# Reading a nanobody interface on a B12-binding domain

The surface covered by the binder combines a helix bearing both charged and small nonpolar side chains, several neighboring loops, and the start of a second helix. It belongs to a B12-binding domain-containing protein from unclassified Candidatus Bathyarchaeota. The binder is a 122-residue nanobody.

Target sequence: MRKKNKKTRILLSKVGVDVHDRGLKVIAAALRDAGMEVIYLGASRFQDEIVKSAEEEDVDAIGISSMEGMHHVKIPELMKELREKKIEVPVVCGGIIPMNEANDLKERHGVYEVFSPGSTLKEIVECFRKCTS

Starting nanobody: EVKLVESGGGLVQPGGSLRLSCAASGFTSKIISMAWYRQTPGKQRDLVADIFIDGITDYGDSVKGRFTISRDNTKNTVYLQMNSLKPEDTAVYYCTAWDQITYDFPEEYYSWGQGTQVTVSS

Computed backbone of the complex, before any changes:
Amino acid sequence: MRKKNKKTRILLSKVGVDVHDRGLKVIAAALRDAGMEVIYLGASRFQDEIVKSAEEEDVDAIGISSMEGMHHVKIPELMKELREKKIEVPVVCGGIIPMNEANDLKERHGVYEVFSPGSTLKEIVECFRKCTS
Amino acid sequence: EVKLVESGGGLVQPGGSLRLSCAASGFTSKIISMAWYRQTPGKQRDLVADIFIDGITDYGDSVKGRFTISRDNTKNTVYLQMNSLKPEDTAVYYCTAWDQITYDFPEEYYSWGQGTQVTVSS
């Protein structure tokens, strides 16, 4: 892997139907400020679009924003599709996700980390650095 | 502890200009984005403009070309230069800033200032 001569590349997307994307724009700005390259898919994306972009752009990690009530279906479906395509990059999620469901996503579905509202942008940046190093 | 202080509002004739300022303090992390919203009685707050730490800006359709957002990262201060003001711009203008995630959630998760009134009338 040629990581020393290349910026870490992060794919950011919402999954499901939602036009509100300010949170992802804020995260994108924080990641870029920290020296990472961000591929921003935006709102209202389905799992196959996310998987296709992750493969085509050869990303180092994926960040997903999900609305309450969709994370327990959409995120596991995404993780399954990534495994089927042998895309082994870390996936980080954000949203209002109860602790037992966050633990399930990490322990049973392979999500690297789950962030809640009020999490600092510094913590998120450091998470992406850690999981892509 | 987080504090946002807006200033610069006032009464102005149509076609006039105002410059709003907002100073942020009490944040424990780098402020990645700052924004101006506005609210008229009986309506939801609308995004007017935002600016990110890397200089990227975004504007509401109704103010594009007339308003300019800028920020001084060393002072955690954001400015809104409002030109060619119209009666429709009359509102309370609110500043907000982000050093943490509040995406996909209601505005109640945002840190807001107290607002500054802008009135455009003949």
């Amino acid at each position: 892997m040629r990581k020393k001569n290349k910026k870490t590349r992060i794919l950011l997307s919402k999954v499901g139907v939602d036009v509100h994307d300010r949170g992802l724009k804020v995260i994108a700005a924080a990641l870029r400020d920290a020296g990472m390259e961000v591929i921003y898919l935006g709102a209202s994306r389905f799992q196959d679009e996310i998987v296709k972009s992750a493969e085509e752009e050869d990303v180092d990690a994926i960040g997903i924003s999900s609305m309450e009530g969709m994370h327990h279906v959409k995120i596991p479906e995404l993780m399954k599709e990534l495994r089927e395509k042998k895309i082994e990059v870390p996936v980080v999620c954000g949203g209002i996700i109860p602790m037992n469901e966050a633990n399930d996503l990490k322990e049973r579905h392979g999500v690297y980390e789950v962030f809640s509202p009020g999490s600092t942008l510094k913590e998120i940046v450091e998470c992406f650095r850690k999981c892509t190093s | 502890e987080v504090k946002l202080v807006e200033s610069g509002g006032g009464l102005v004739q149509p076609g006039g200009s105002l410059r709003l300022s907002c100073a942020a303090s009490g944040f424990t992390s780098k402020i990645i984005s700052m924004a101006w919203y506005r609210q008229t009685p009986g309506k939801q707050r609308d995004l007017v403009a935002d600016i990110f730490i890397d200089g990227i800006t975004d504007y509401g359709d109704s103010v594009k070309g007339r308003f300019t957002i800028s920020r001084d990262n060393t002072k955690n201060t954001v400015y809104l230069q409002m030109n060619s003001l119209k009666p429709e711009d009359t509102a309370v203008y609110y500043c907000t800033a982000w050093d943490q995630i509040t995406y996909d959630f209601p505005e109640e998760y945002y840190s807001w200032g107290q607002g500054t009134q802008v009135t455009v009338s003949s």

Numbering is sequential along each chain, with no antibody scheme applied. On the target, the helical face spans R22 to D33, and the loops include G95 and a stretch leading from S116 into the helix at L121.

All structures and binding changes here are computed predictions, and none is confirmed by measurement. Each design is made from, and compared with, the best so far, which we call the parent sequence.

## 1. A35E

A35E is predicted to destabilize the complex with the target. It replaces a small alanine in CDR1 with a longer, charged side chain. Neither version of the nanobody can be placed reliably on the target, so contacts cannot explain the result. We keep A35.

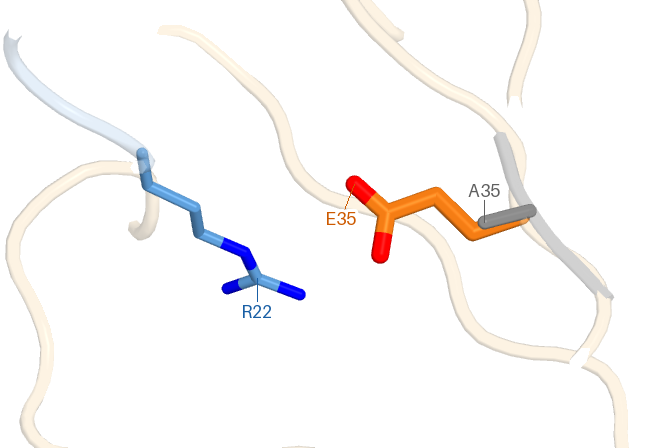
A35E near target R22, with the old binder laid onto the new pose, the old side chain gray, the new one orange and target residues blue. Only one of the repeated predictions is pictured each time, with dashes for its possible hydrogen bonds; the text counts only contacts that most of the models share.

## 2. F105R

For F105R, the computed consequence for complex formation is a loss. An aromatic ring in CDR3 gives way to a flexible, positively charged group. The binding geometry is still uncertain, so we cannot tie the loss to any contact. F105 stays.

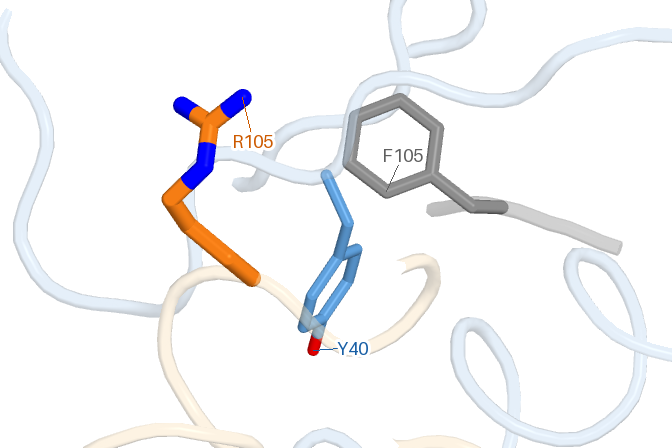
F105R with target Y40, the old binder laid onto the new pose.

## 3. D99W

With D99W, predicted affinity is compromised. This CDR3 mutation trades a short acidic side chain for a large aromatic one. Tryptophan can bury a great deal of surface, but no dependable pose emerges to show it doing so here. The parent sequence is unchanged.

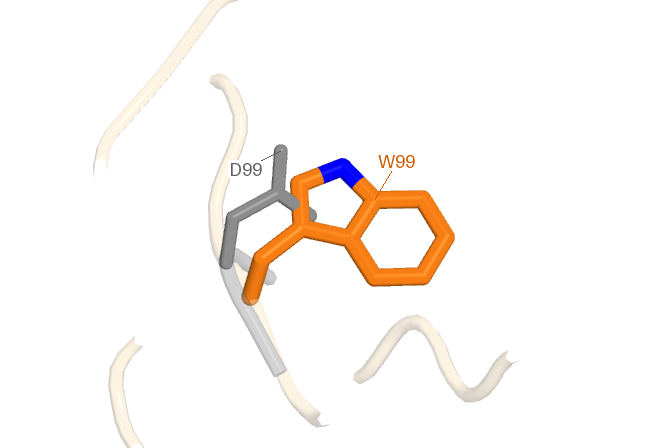
D99W, with the old binder laid onto the new pose and no target residue near enough to draw.

## 4. Q100E

The modelled interaction between the target and the Q100E variant benefits. Glutamate resembles glutamine in shape but adds a negative charge to CDR3. The nanobody now takes a defined position, in which E100 just grazes target L121. So light a contact does not explain the gain. Q100E is carried forward.

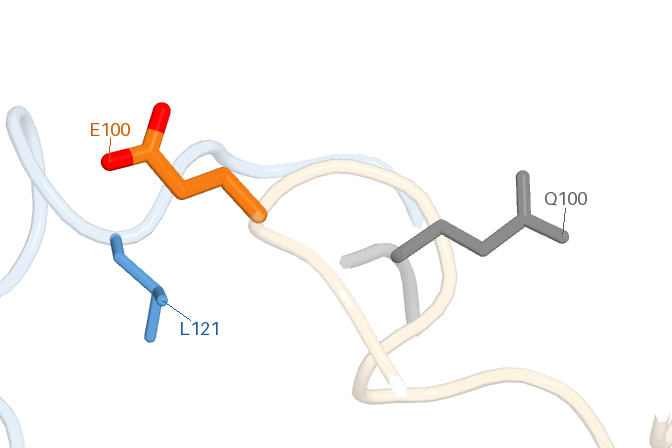
Q100E beside target L121, the old binder laid onto the new pose.

## 5. D54S

Let's talk about D54S. It is predicted to hurt binding badly. In the parent sequence, D54 of CDR2 lies against target A29 and R32 and forms a salt bridge with that arginine. Neutral serine cannot form one, and the variant has no trustworthy pose. The charge pair probably helps anchor CDR2, and D54 is retained.

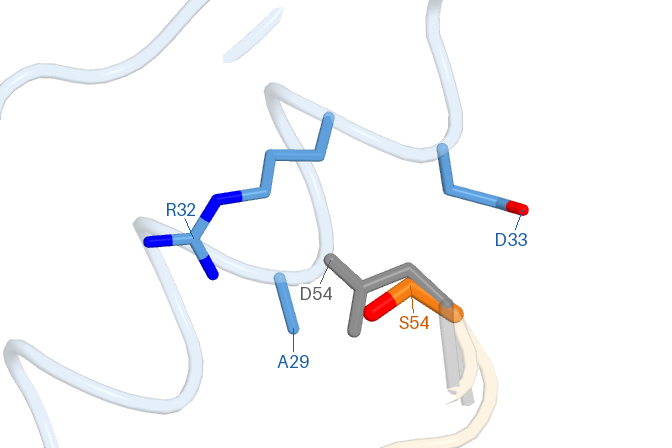
D54S with target A29, R32 and D33, the variant laid onto the earlier design's pose.

## 6. I53K

I53K destabilizes the modelled complex. I53, in CDR2, rests against target D33. Lysine might seem a natural partner for that aspartate, yet with it the nanobody's placement becomes uncertain. Perhaps the fit of isoleucine matters more here than an opposite charge. We keep I53.

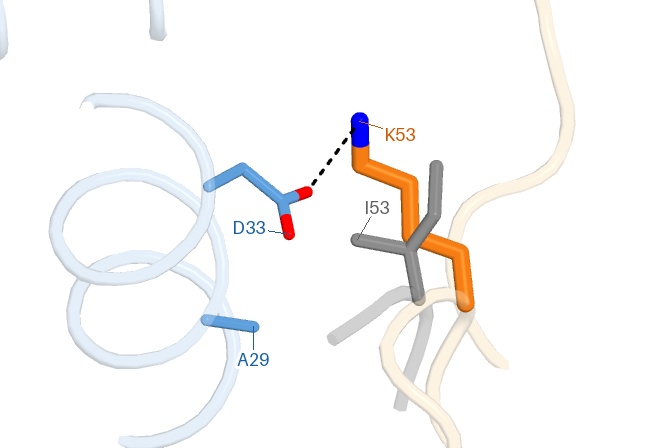
I53K with target A29 and D33.

## 7. W98V and D104G

For W98V with D104G, the computed consequence for complex formation is a large gain. Both sit in CDR3. W98 leans on target R22, whereas the smaller V98 meets target V26, a nonpolar match. D104 has no consistent partner, whereas G104 makes a backbone-to-backbone hydrogen bond with target S119.

Elsewhere, the binder's framework residue L47 now contacts target R22, and its F105 reaches target G95. Binder E100 also comes near target D33, a potentially repulsive pairing. Removing bulk and an unpaired charge may let CDR3 settle better, but this design cannot divide the credit. Both mutations enter the parent sequence.

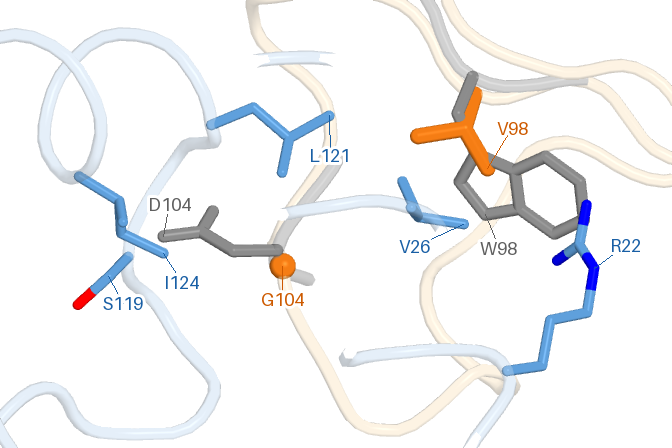
W98V and D104G with target R22, V26, S119, L121 and I124, the old binder laid onto the new pose.

## 8. V98Q and G104L

With V98Q and G104L, predicted affinity is severely compromised. Polar Q98 gives up valine's contact with target V26 and only brushes R22. L104 lies against target G23, but the backbone hydrogen bond to S119 is gone.

The effects spread beyond CDR3. Binder I32 shifts from target A29 and A30 to V26, binder L47 leaves target R22, and binder D54 gains packing against target A29 and R32. This suggests a less favorable seating of the nanobody, though neither mutation can be blamed alone. Both are dropped.

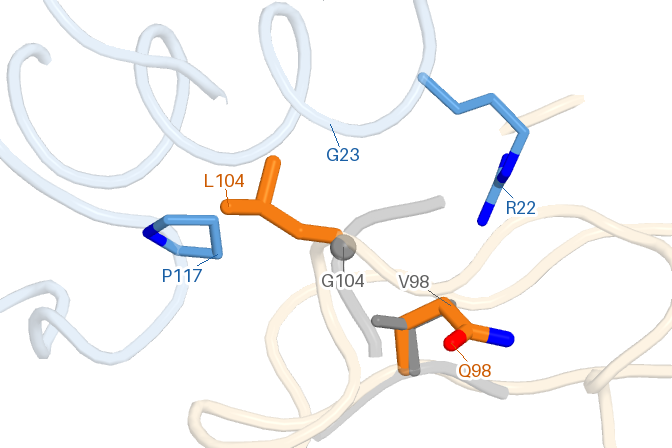
V98Q and G104L with target R22, G23 and P117, the old binder laid onto the new pose.

## 9. K30P

The modelled interaction between the target and the K30P variant suffers. K30, in CDR1, forms a salt bridge with target D33, while proline makes no lasting contact. Binder Y103 also exchanges target S119 for V26. The missing charge pair is the likeliest cause, although proline may also distort the loop. K30 stays.

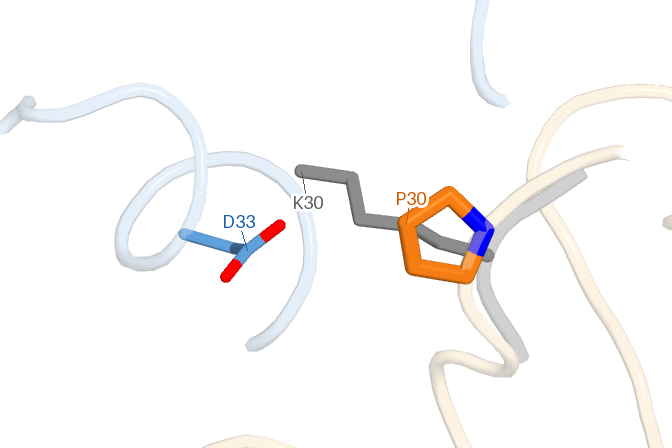
K30P with target D33.

## 10. I56D and Y103M

Let's talk about I56D and Y103M. Together they are expected to hurt binding greatly. In CDR2, I56 lightly touches target R32, and D56 finds no stable partner despite its complementary charge. In CDR3, Y103 covers target G118 and S119, while methionine keeps only G118. Either loss could matter, and neither mutation is kept.

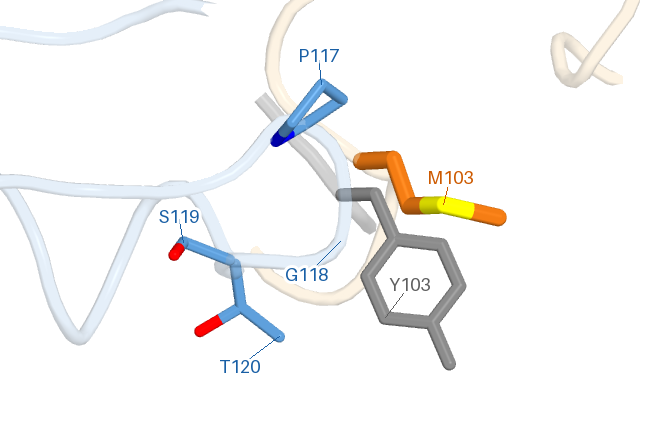
Y103M with target P117, G118, S119 and T120.

## 11. I53W and T102Y

I53W with T102Y is predicted to destabilize the complex sharply. In the parent sequence, I53 of CDR2 contacts target D33, and T102 of CDR3 skims target S119, T120 and L121. With both enlarged to aromatics, no reliable pose remains. Crowding at one or both sites is a plausible reason. The parent sequence stands.

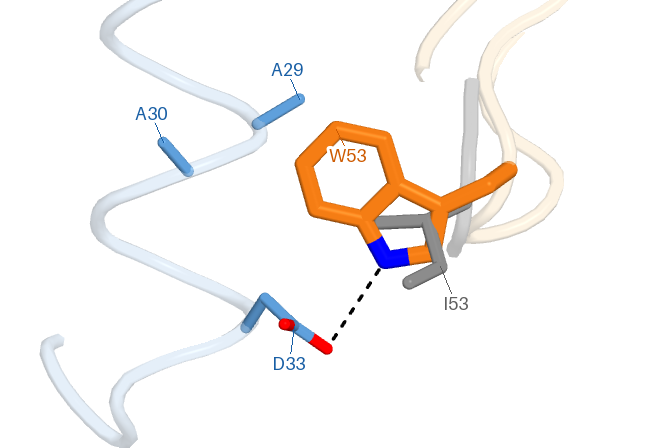
I53W with target A29, A30 and D33.

## 12. I101N

For I101N, the computed consequence for complex formation is essentially no difference. I101, in CDR3, makes only a glancing contact with target T120, and asparagine is similarly loose against T120 and K122. Binder F105 picks up target S116 without evident benefit. The side chain at 101 seems peripheral, and isoleucine remains.

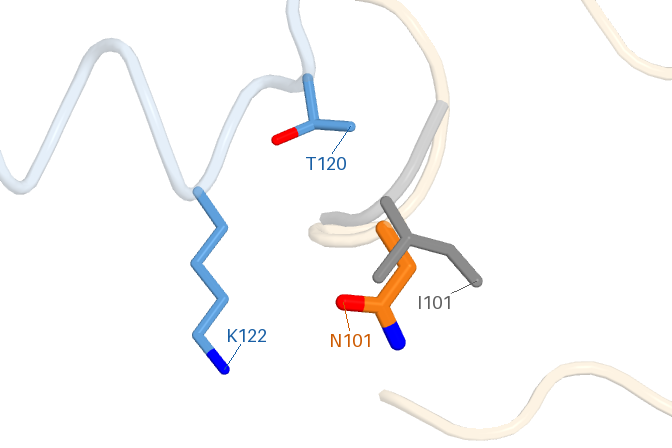
I101N with target T120 and K122.

## 13. G104P

With G104P, predicted affinity is improved. Proline has no backbone NH, and glycine's hydrogen bond with target S119 disappears. In exchange, the ring nestles against target G23, V26 and I27, a nonpolar patch on the helix.

Next door in CDR3, Y103 gains packing against target G95 and hydrogen bonds to the backbones of G95 and F115. Binder E100 no longer sits close to the like charge of target D33. Proline plausibly both fills the patch and stiffens the loop in a shape that suits Y103. G104P joins the parent sequence.

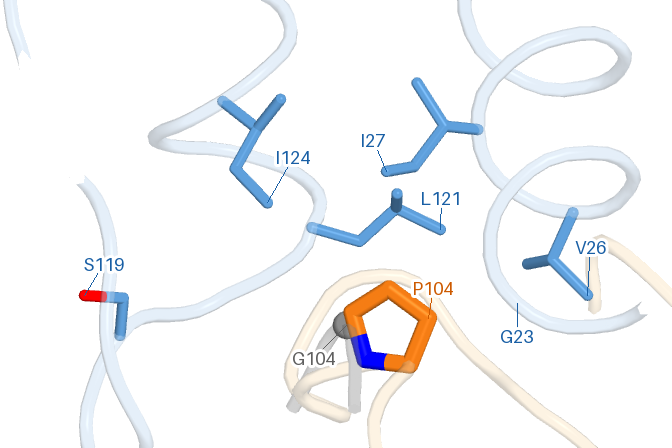
G104P with target G23, V26, I27, S119, L121 and I124.

## 14. Y103L

The modelled interaction between the target and the Y103L variant suffers heavily. Y103 of CDR3 sits among target G95, F115, S116, P117, S119 and I124, hydrogen bonding to the backbones of the first two. Leucine lacks both ring and hydroxyl, and contacts only target G118 and S119.

Its neighbors lose out too: binder P104 leaves target G23 and V26, and binder F105 leaves target S65. Tyrosine appears to hold this whole segment in place, and we keep it.

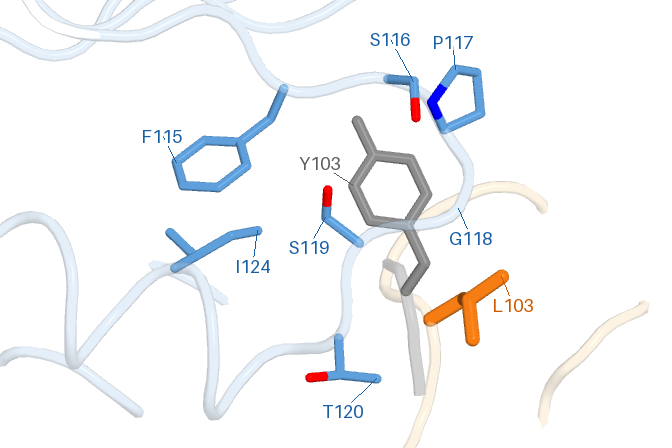
Y103L with target F115 through T120, and I124.

## 15. V98M

Let's talk about V98M. It is predicted to hurt binding severely. Valine at this CDR3 position fits against target V26, while methionine merely brushes R22. Binder L47 loses target R22, and target L121 loses both its packing with binder I32 and its backbone hydrogen bond with binder T102.

Methionine is also nonpolar, so the likely issue is shape. Tryptophan, glutamine and methionine are all longer than valine, and all meet target R22 instead of V26. V98 stays.

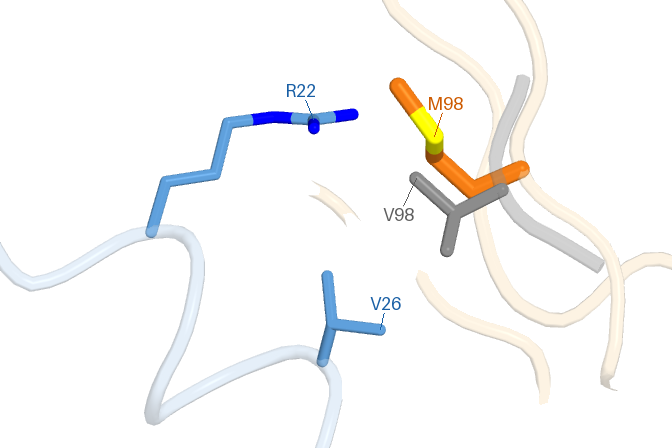
V98M with target R22 and V26.

## What the predictions favor

The best of the series is design 13, which carries W98V, Q100E and proline in place of the original D104. Its predicted binding is far better than that of the start, and its interface is modelled with confidence.

Final nanobody: EVKLVESGGGLVQPGGSLRLSCAASGFTSKIISMAWYRQTPGKQRDLVADIFIDGITDYGDSVKGRFTISRDNTKNTVYLQMNSLKPEDTAVYYCTAVDEITYPFPEEYYSWGQGTQVTVSS

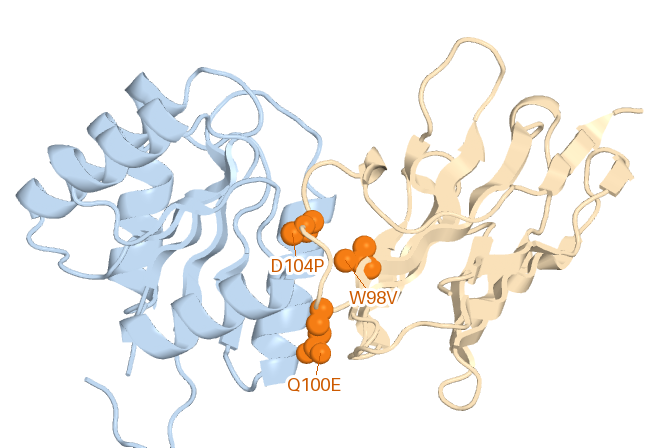
The whole final complex, with the target pale blue, the binder pale orange and side chains that differ from the start as orange spheres.

The predictions favor a closely fitted CDR3. A compact valine at 98 meets target V26, and proline at 104 covers target G23, V26 and I27. Tyrosine at 103 supplies a ring for packing and a hydroxyl suited to the target backbone at G95 and F115. Phenylalanine at 105 spans target G23, I27, S65, M67 and G95. Binder E100 and T102 add backbone hydrogen bonds at target L121, although these do not explain the preference for glutamate.

Around this core, the predictions favor complementary charges. Binder K30 pairs with target D33 and binder D54 with target R32, and the replacements tried at both weaken predicted binding. Binder D50 and D58 pair with target R22 and K25 respectively, and binder I32 and F52 lie along the helix, but no design tests these four.

The choices to avoid are long side chains at 98, aliphatic substitutes for Y103, broken salt bridges, and a charge added merely because its opposite lies nearby, as in I53K. In these models, the target favors snug nonpolar and aromatic packing framed by well-placed charge pairs.